# Mutating a helical minibinder against PilO

The starting design was a minibinder of 74 residues in three helices, and it had no reliable modelled position on its target. That target was the pilus assembly protein PilO from a Phycisphaerales bacterium, possibly a single domain of the full protein.

Target sequence: MKKQREQVQQYVTQLEKQLPSKAEMAALLSDINQAGLGRSLQFEVFRPGAMVTKEYYAELPITLKVTGRYHDIGAFASDIAFLSRIVTLNNLSIAPGSKDTDVLSMDATARTFRYLDADEVKAQRDAAKRKK

Starting binder sequence: GGSLEALKKALEYQKEYEKAIAEAKKIVEKKGGKKEDPKEDAVEILAEVLKEFPNLSEKQVMMLFLDILALIQQ

Backbone model:
């Protein structure tokens, strides 16, 4: 029992190393944008939402809408799934484009995450302490 | 052909993740009790879910861990 839990915990620890720091978040947003441009997609919407802070990390949702050929949209979704950073696409919705039968539109929410730095963790704990 | 398969694969990954988080939610609700370390609890639950969902990608596994941790702390 303890051995199995330790093995899974080590796996999770390795996965946690993929969480971007605060400084790396801008590079992640650039990587998402470059993945779409590299697949010849047009971003109609790329809108970061309000950051949601948890105890140890923050989540930043990104509303996105891309247009292009279905092959390129599928490749983009695959590229995002296999980025080295923690990002996933949720709420995928695919529909025909406005004017061309070869062109599709994809709406999605990218869920991105980053670590809080030590100062941010302290601020969260201090704020929680005062509110309790 | 290949492009259709890539799109179908992306949609399948999303569907598989949704099933995995639903299973994790059931396990969290059944356990109910608090532990000293929410991260340890999340690791145990993740290990249990991964038995049923072995084909999740590494990113999906990490996302699932974070989602489980949030569920425990609700």

Every complex described here was predicted, and every effect on binding was judged by scoring the modelled interface, with nothing measured. Mutations always refer to the binder. Each mutant was made from, and compared with, the best design up to that point, called the parent sequence.

## Y17E

Y17E, in the first helix, scored about level with the parent sequence. It replaced a large aromatic side chain with an acidic one. The tyrosine had no dependable contacts, since the starting complex was itself uncertain, and the glutamate only grazed T88 and N90 on a target strand. So light a touch probably did little to hold the binder in place. The mutation was not kept.

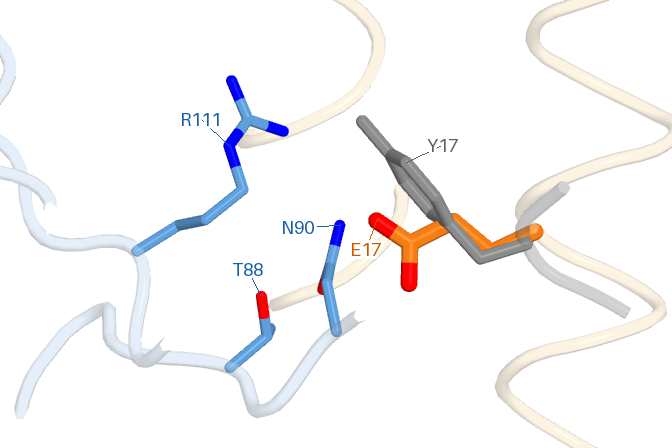
Y17E near target T88, N90 and R111, with the old side chain in gray, the new one in orange and the target's residues in blue. Here and below, any dashes link polar atoms that lie close in one sampled model; a bond that most other predictions lack is treated as absent in the text.

## A6S

A6S, also in the first helix, left predicted binding essentially unchanged. The alanine had no established partner, and the serine merely brushed G74 in a target helix. Serine adds a hydroxyl group but hardly any surface to bury, which may be why it mattered so little. The starting design remained the parent sequence.

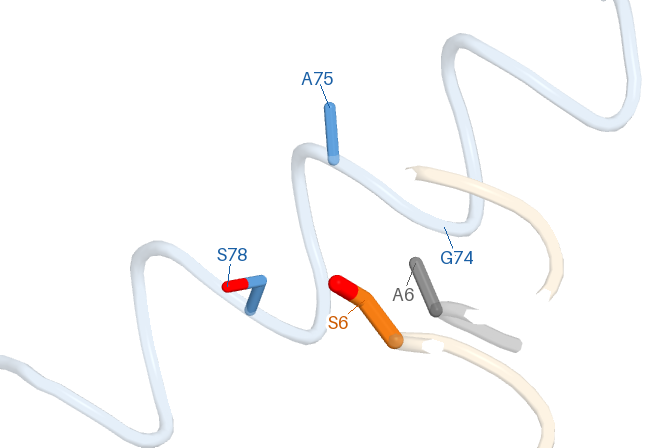
A6S beside target G74, A75 and S78.

## L4E and A70V

The double mutant L4E and A70V was superior to the parent sequence by the score. Where there had been no trustworthy placement, E4 in the binder's first helix now packed against target Y70. Although glutamate is charged at its tip, its methylene groups can lie against an aromatic ring. V70, in the binder's third helix, made no consistent contact with the target.

The new contact suggested a role for E4, but the valine could have acted indirectly, and neither mutation was tested alone. Both were carried forward.

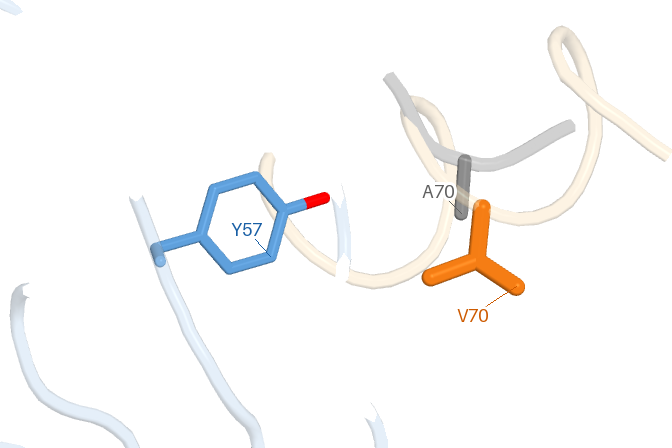
A70V shown with target Y57.

## L66F

L66F, in the third helix, was predicted to bind better than the parent sequence. The leucine had packed against target L15 and F113. The phenylalanine kept F113, gave up L15, and reached L19, Y57 and Y115. A flat, nonpolar ring plausibly suited this largely aromatic patch because it could span more of it than leucine did.

Contacts also shifted elsewhere. Binder L7 gained packing with target I73, binder Q14 a hydrogen bond to the backbone of target N91, and binder K39 packing with target Y56. Meanwhile, binder E40 lost its salt bridge to target R5, binder A47 its contact with target Q4, and binder K59 its hydrogen bond to the backbone of target V87. The whole binder seemed to have resettled around one substitution. This mutant became the parent sequence.

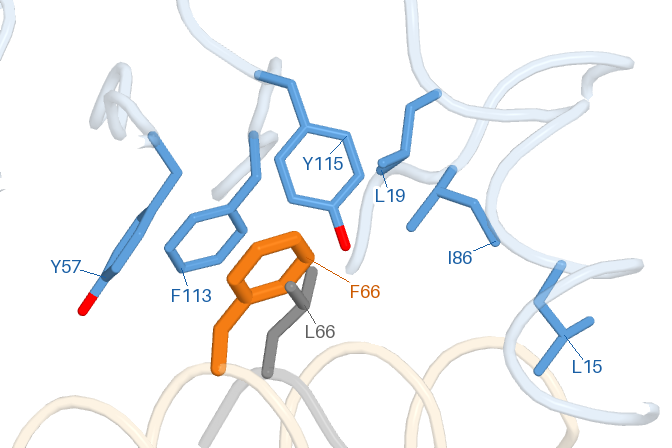
L66F among target L15, L19, Y57, I86, F113 and Y115.

## L46F, Q60K and F66W

Together, L46F, Q60K and F66W scored far below the parent sequence. Beforehand, L46 in the binder's second helix had rested on target V8. In its third helix, Q60 had lightly touched target T88, and F66 had occupied the aromatic patch. Afterwards, the binder could no longer be placed with confidence.

Two packed side chains had grown and a positive charge had been added. Crowding was a reasonable explanation, but the loss could not be assigned to any one mutation. All three were discarded.

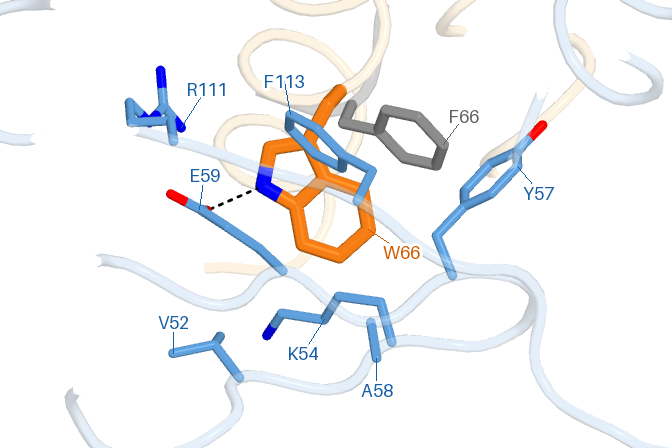
F66W with target residues including K54, Y57, R111 and F113.

## Q14E

Q14E, in the first helix, scored above the parent sequence. The glutamine had packed against N91 and L92 in a target loop and hydrogen-bonded to the backbone of both. The glutamate preserved all of this and added packing with target N90, while binder K51 lost a contact with target Q4.

The two side chains are almost the same shape, but a carboxylate is a stronger hydrogen-bond acceptor than an amide. It may therefore have been a better partner for the loop's backbone NH groups. E14 was retained.

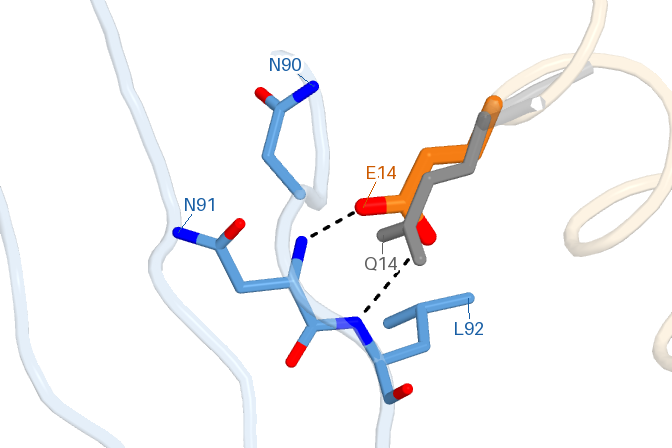
Q14E against target N90, N91 and L92.

## Q73E

Q73E, near the end of the third helix, was predicted to bind better than the parent sequence. The glutamine had formed a hydrogen bond with Y57 on a target strand. The glutamate kept that bond and also packed against the tyrosine. A carboxylate readily accepts a hydrogen bond from a phenolic hydroxyl, which may have favored the closer fit. The mutation joined the parent sequence.

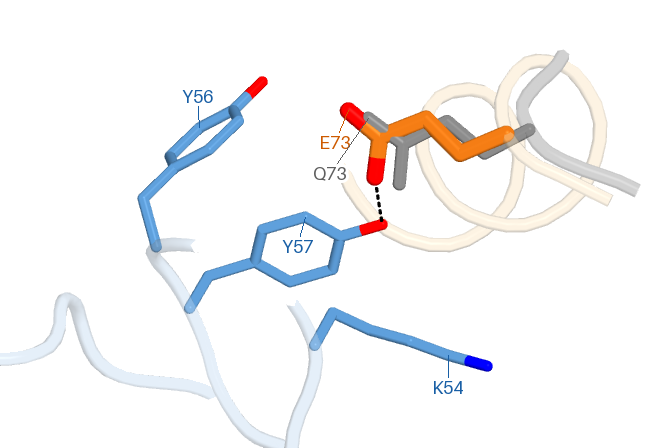
Q73E near target K54, Y56 and Y57.

## S3P

With S3P, at the start of the first helix, the score was about the same as for the parent sequence. The serine had packed against target H71 and formed a hydrogen bond with it. Proline lost the bond but packed against target H71, G74 and A75, and binder L7 also gained a contact with target G74.

Proline is often tolerated in a helix's first turn, where its missing backbone NH costs little. Here the broader packing may simply have offset the lost hydrogen bond. The parent sequence kept its serine.

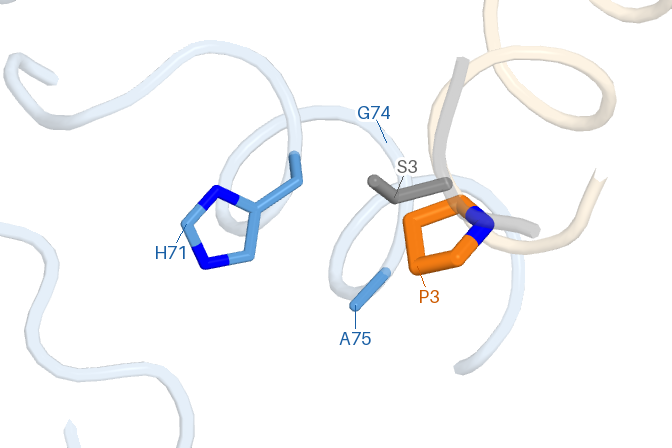
S3P next to target H71, G74 and A75.

## V43I

V43I, in the second helix, scored neither clearly above nor clearly below the parent sequence. The valine had packed against V8 and Q9 on the target's N-terminal helix. Isoleucine, larger by one carbon, kept Q9 and reached R5 and V12, but lost V8. The contacts appeared to have been redistributed without much net benefit, and the mutation was not adopted.

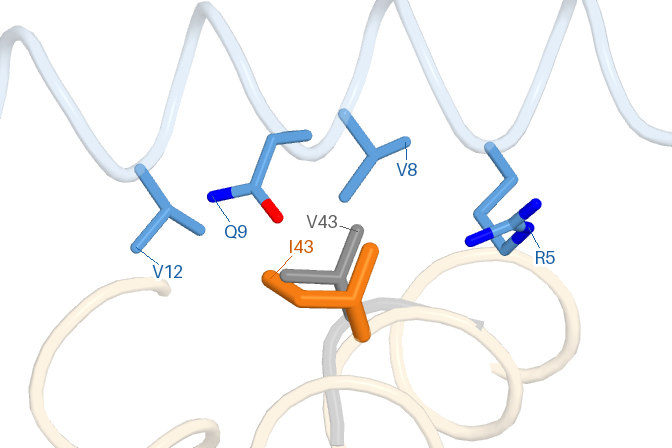
V43I facing target R5, V8, Q9 and V12.

## F65R

F65R, in the third helix, was far inferior to the parent sequence by the score. The phenylalanine had packed against target V12, whereas the arginine mutant had no reliable binding position. A long, flexible, positively charged side chain was probably a poor substitute for a ring lying against a small nonpolar residue. F65 stayed.

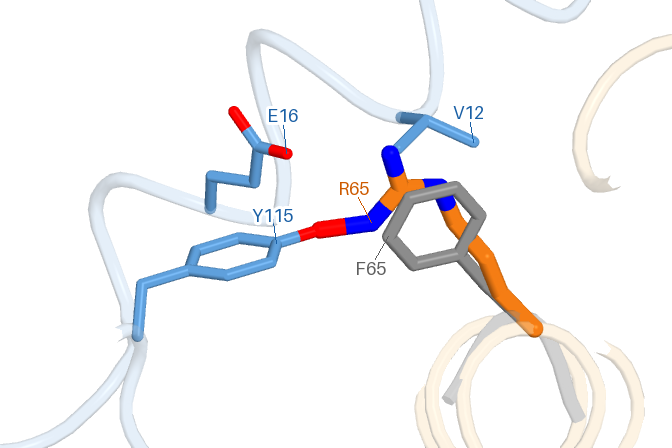
F65R with target V12, E16 and Y115.

## L7N

L7N, in the first helix, was predicted to bind far worse than the parent sequence. The leucine had been packed among target Y70, I73 and I94. The asparagine lost all three and only skimmed target G74.

Burying an amide among nonpolar side chains costs it its hydrogen bonds to water with little in return. Asparagine is also less favorable in a helix than leucine. The size of this loss from a single mutation suggested that L7 was a hydrophobic anchor, and it was left in place.

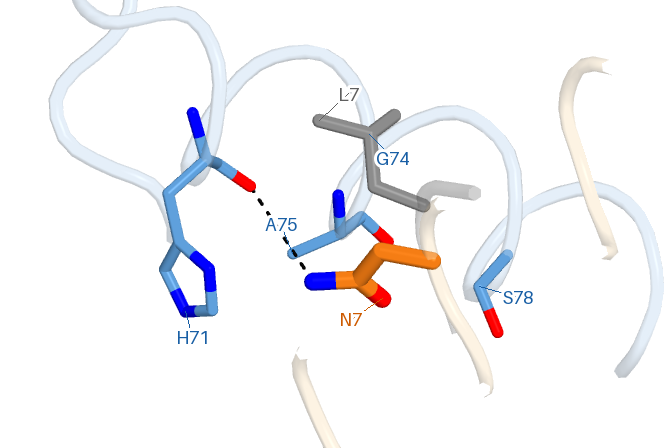
L7N near target H71, G74, A75 and S78, with the old binder superimposed on the new pose.

## L46W

The single mutant L46W scored far below the parent sequence. In the second helix, leucine had packed against target V8, but with tryptophan no dependable complex was predicted. The large indole ring may not have fitted between binder and target. That reading agreed with the earlier mutant containing L46F, although its other mutations prevented a clean comparison. The leucine was kept.

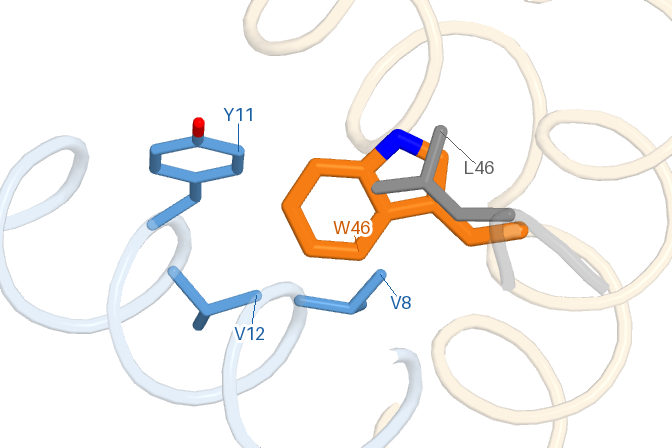
L46W beside target V8, Y11 and V12.

## E4I and L69Y

The pair E4I and L69Y was predicted to bind far worse than the parent sequence. E4, in the binder's first helix, had packed against target Y70, and L69, in its third, against target Y57. With both replaced, the binder's placement became uncertain.

Isoleucine removed a charge and introduced branching near the backbone, while tyrosine added bulk beside a target residue already engaged by binder F66 and E73. Either could have been responsible. Neither was carried forward.

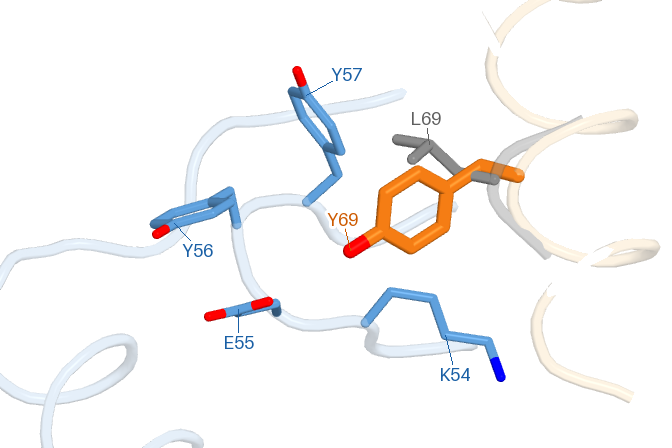
L69Y near target K54, E55, Y56 and Y57.

## E4Q, K39E and F66L

The triple mutant E4Q, K39E and F66L was far inferior by the score. In the parent sequence, E4 had packed against target Y70, K39 in the second helix against target Y56 and Y115, and F66 against target L19, Y57, F113 and Y115. The mutant had no well-defined position on the target.

F66L undid an earlier gain and so probably contributed. However, an earlier parent sequence had docked with leucine there, so neutralizing position 4 or reversing the charge at position 39 may also have mattered. The set was dropped.

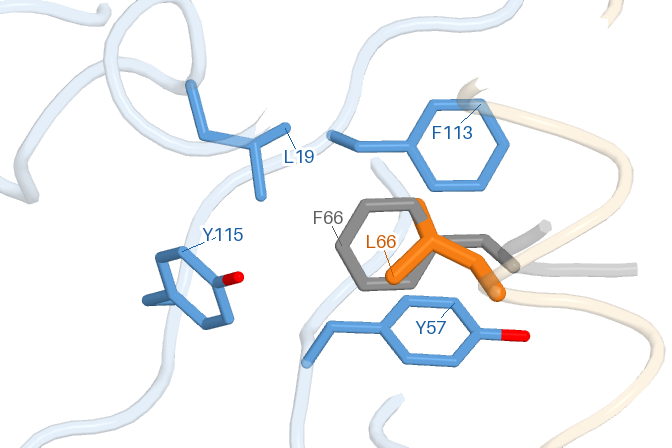
F66L among target L19, Y57, F113 and Y115.

## S3P, V43I and F65H

Combining S3P, V43I and F65H gave a mutant that scored above the parent sequence. As before, P3 exchanged the serine's hydrogen bond to target H71 for packing with H71, G74 and A75. This time I43 kept both of the valine's target partners, V8 and Q9, while adding R5 and V12. H65 packed against target V12, as phenylalanine had. Elsewhere, binder M63 gained contacts with target I86 and T112.

S3P and V43I had each been neutral alone, and F65H was never tested separately, so the gain could have come from histidine or from the combination. Unlike arginine, histidine retains a flat ring and is mostly uncharged at neutral pH, which may explain why it was tolerated. All three mutations entered the parent sequence.

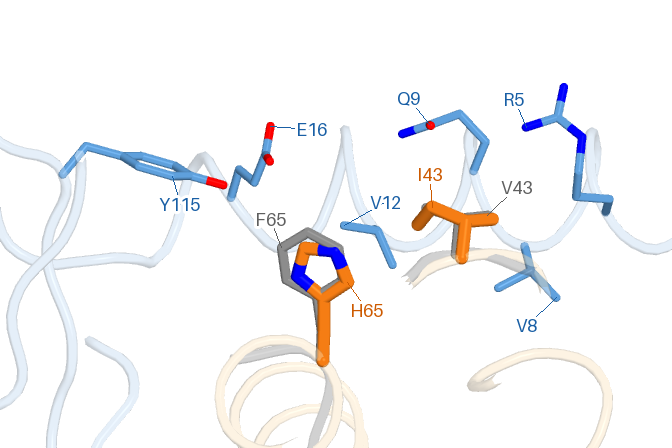
V43I and F65H with target R5, V8, Q9, V12, E16 and Y115.

## E14D and L69A

E14D with L69A was predicted to bind worse than the parent sequence. In the first helix, the shorter aspartate preserved the glutamate's packing with target N90, N91 and L92, and its hydrogen bonds to the backbone of the latter two. In the third helix, alanine lost the leucine's contact with target Y57. Binder A6 gained a contact with target S78, while binder M63 lost one with target I86.

The missing packing at position 69 was the more visible explanation, but aspartate forms helices less readily than glutamate and could also have carried a cost. Neither mutation was kept.

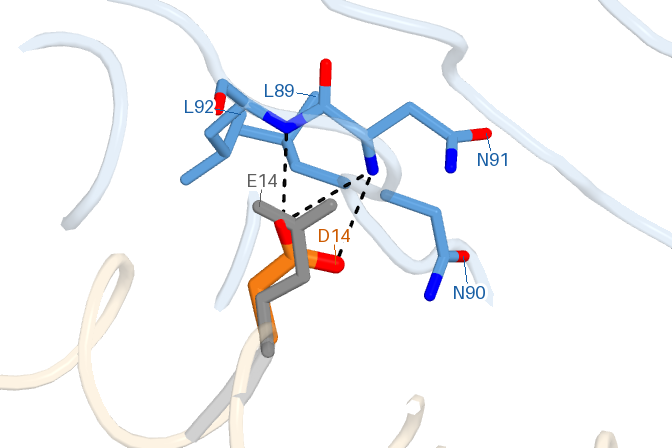
E14D against target L89, N90, N91 and L92.

## The best design

The best design carried S3P, L4E, Q14E, V43I, F65H, L66F, A70V and Q73E. It scored far above the starting design, and its interface was predicted with confidence.

Final binder sequence: GGPEEALKKALEYEKEYEKAIAEAKKIVEKKGGKKEDPKEDAIEILAEVLKEFPNLSEKQVMMLHFDILVLIEQ

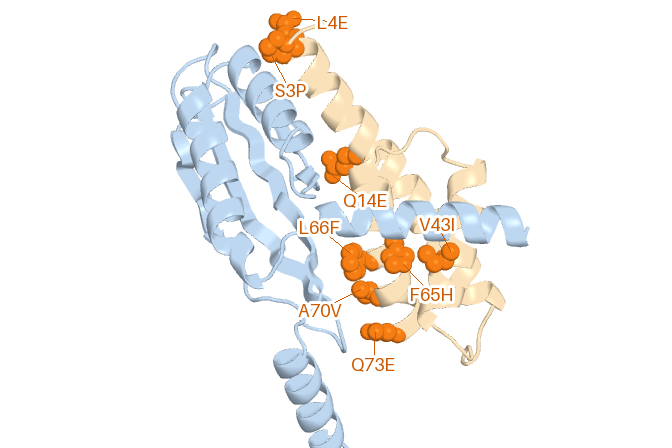
The whole final complex, with the target in pale blue, the binder in pale orange and the side chains that differ from the start as orange spheres.

## What the predictions favored against PilO

The predictions favored nonpolar anchors of a suitable size. The best supported were leucine at binder position 7, against target Y70, I73 and I94, and phenylalanine at 66, against target L19, Y57, F113 and Y115. Binder L69 and, in the final model, V70 added packing around target Y57. The target's N-terminal helix was met by binder I43, L46, A47 and L50 around V8, and by a ring, phenylalanine or histidine, at binder position 65 against V12.

Polar contacts were best served by glutamate at binder position 14, facing the backbone of target N91 and L92, and at 73, facing target Y57. Binder E4 packed against target Y70, though its contribution was never isolated. The final model also had binder M62 and M63 packing broadly, binder K59 hydrogen-bonding to the backbone of target I80, A81, L83 and R85, and binder D67 forming a salt bridge with target R111. None of these four was mutated.

The clearest things to avoid in the binder were polar asparagine at 7, bulky tryptophan at 46 and charged arginine at 65. Replacing F66 or L69 with either larger or smaller side chains also scored poorly, though only in combination with other mutations. Overall, the predictions favored snug hydrophobic packing, with carboxylates placed where the target offered hydrogen-bond donors.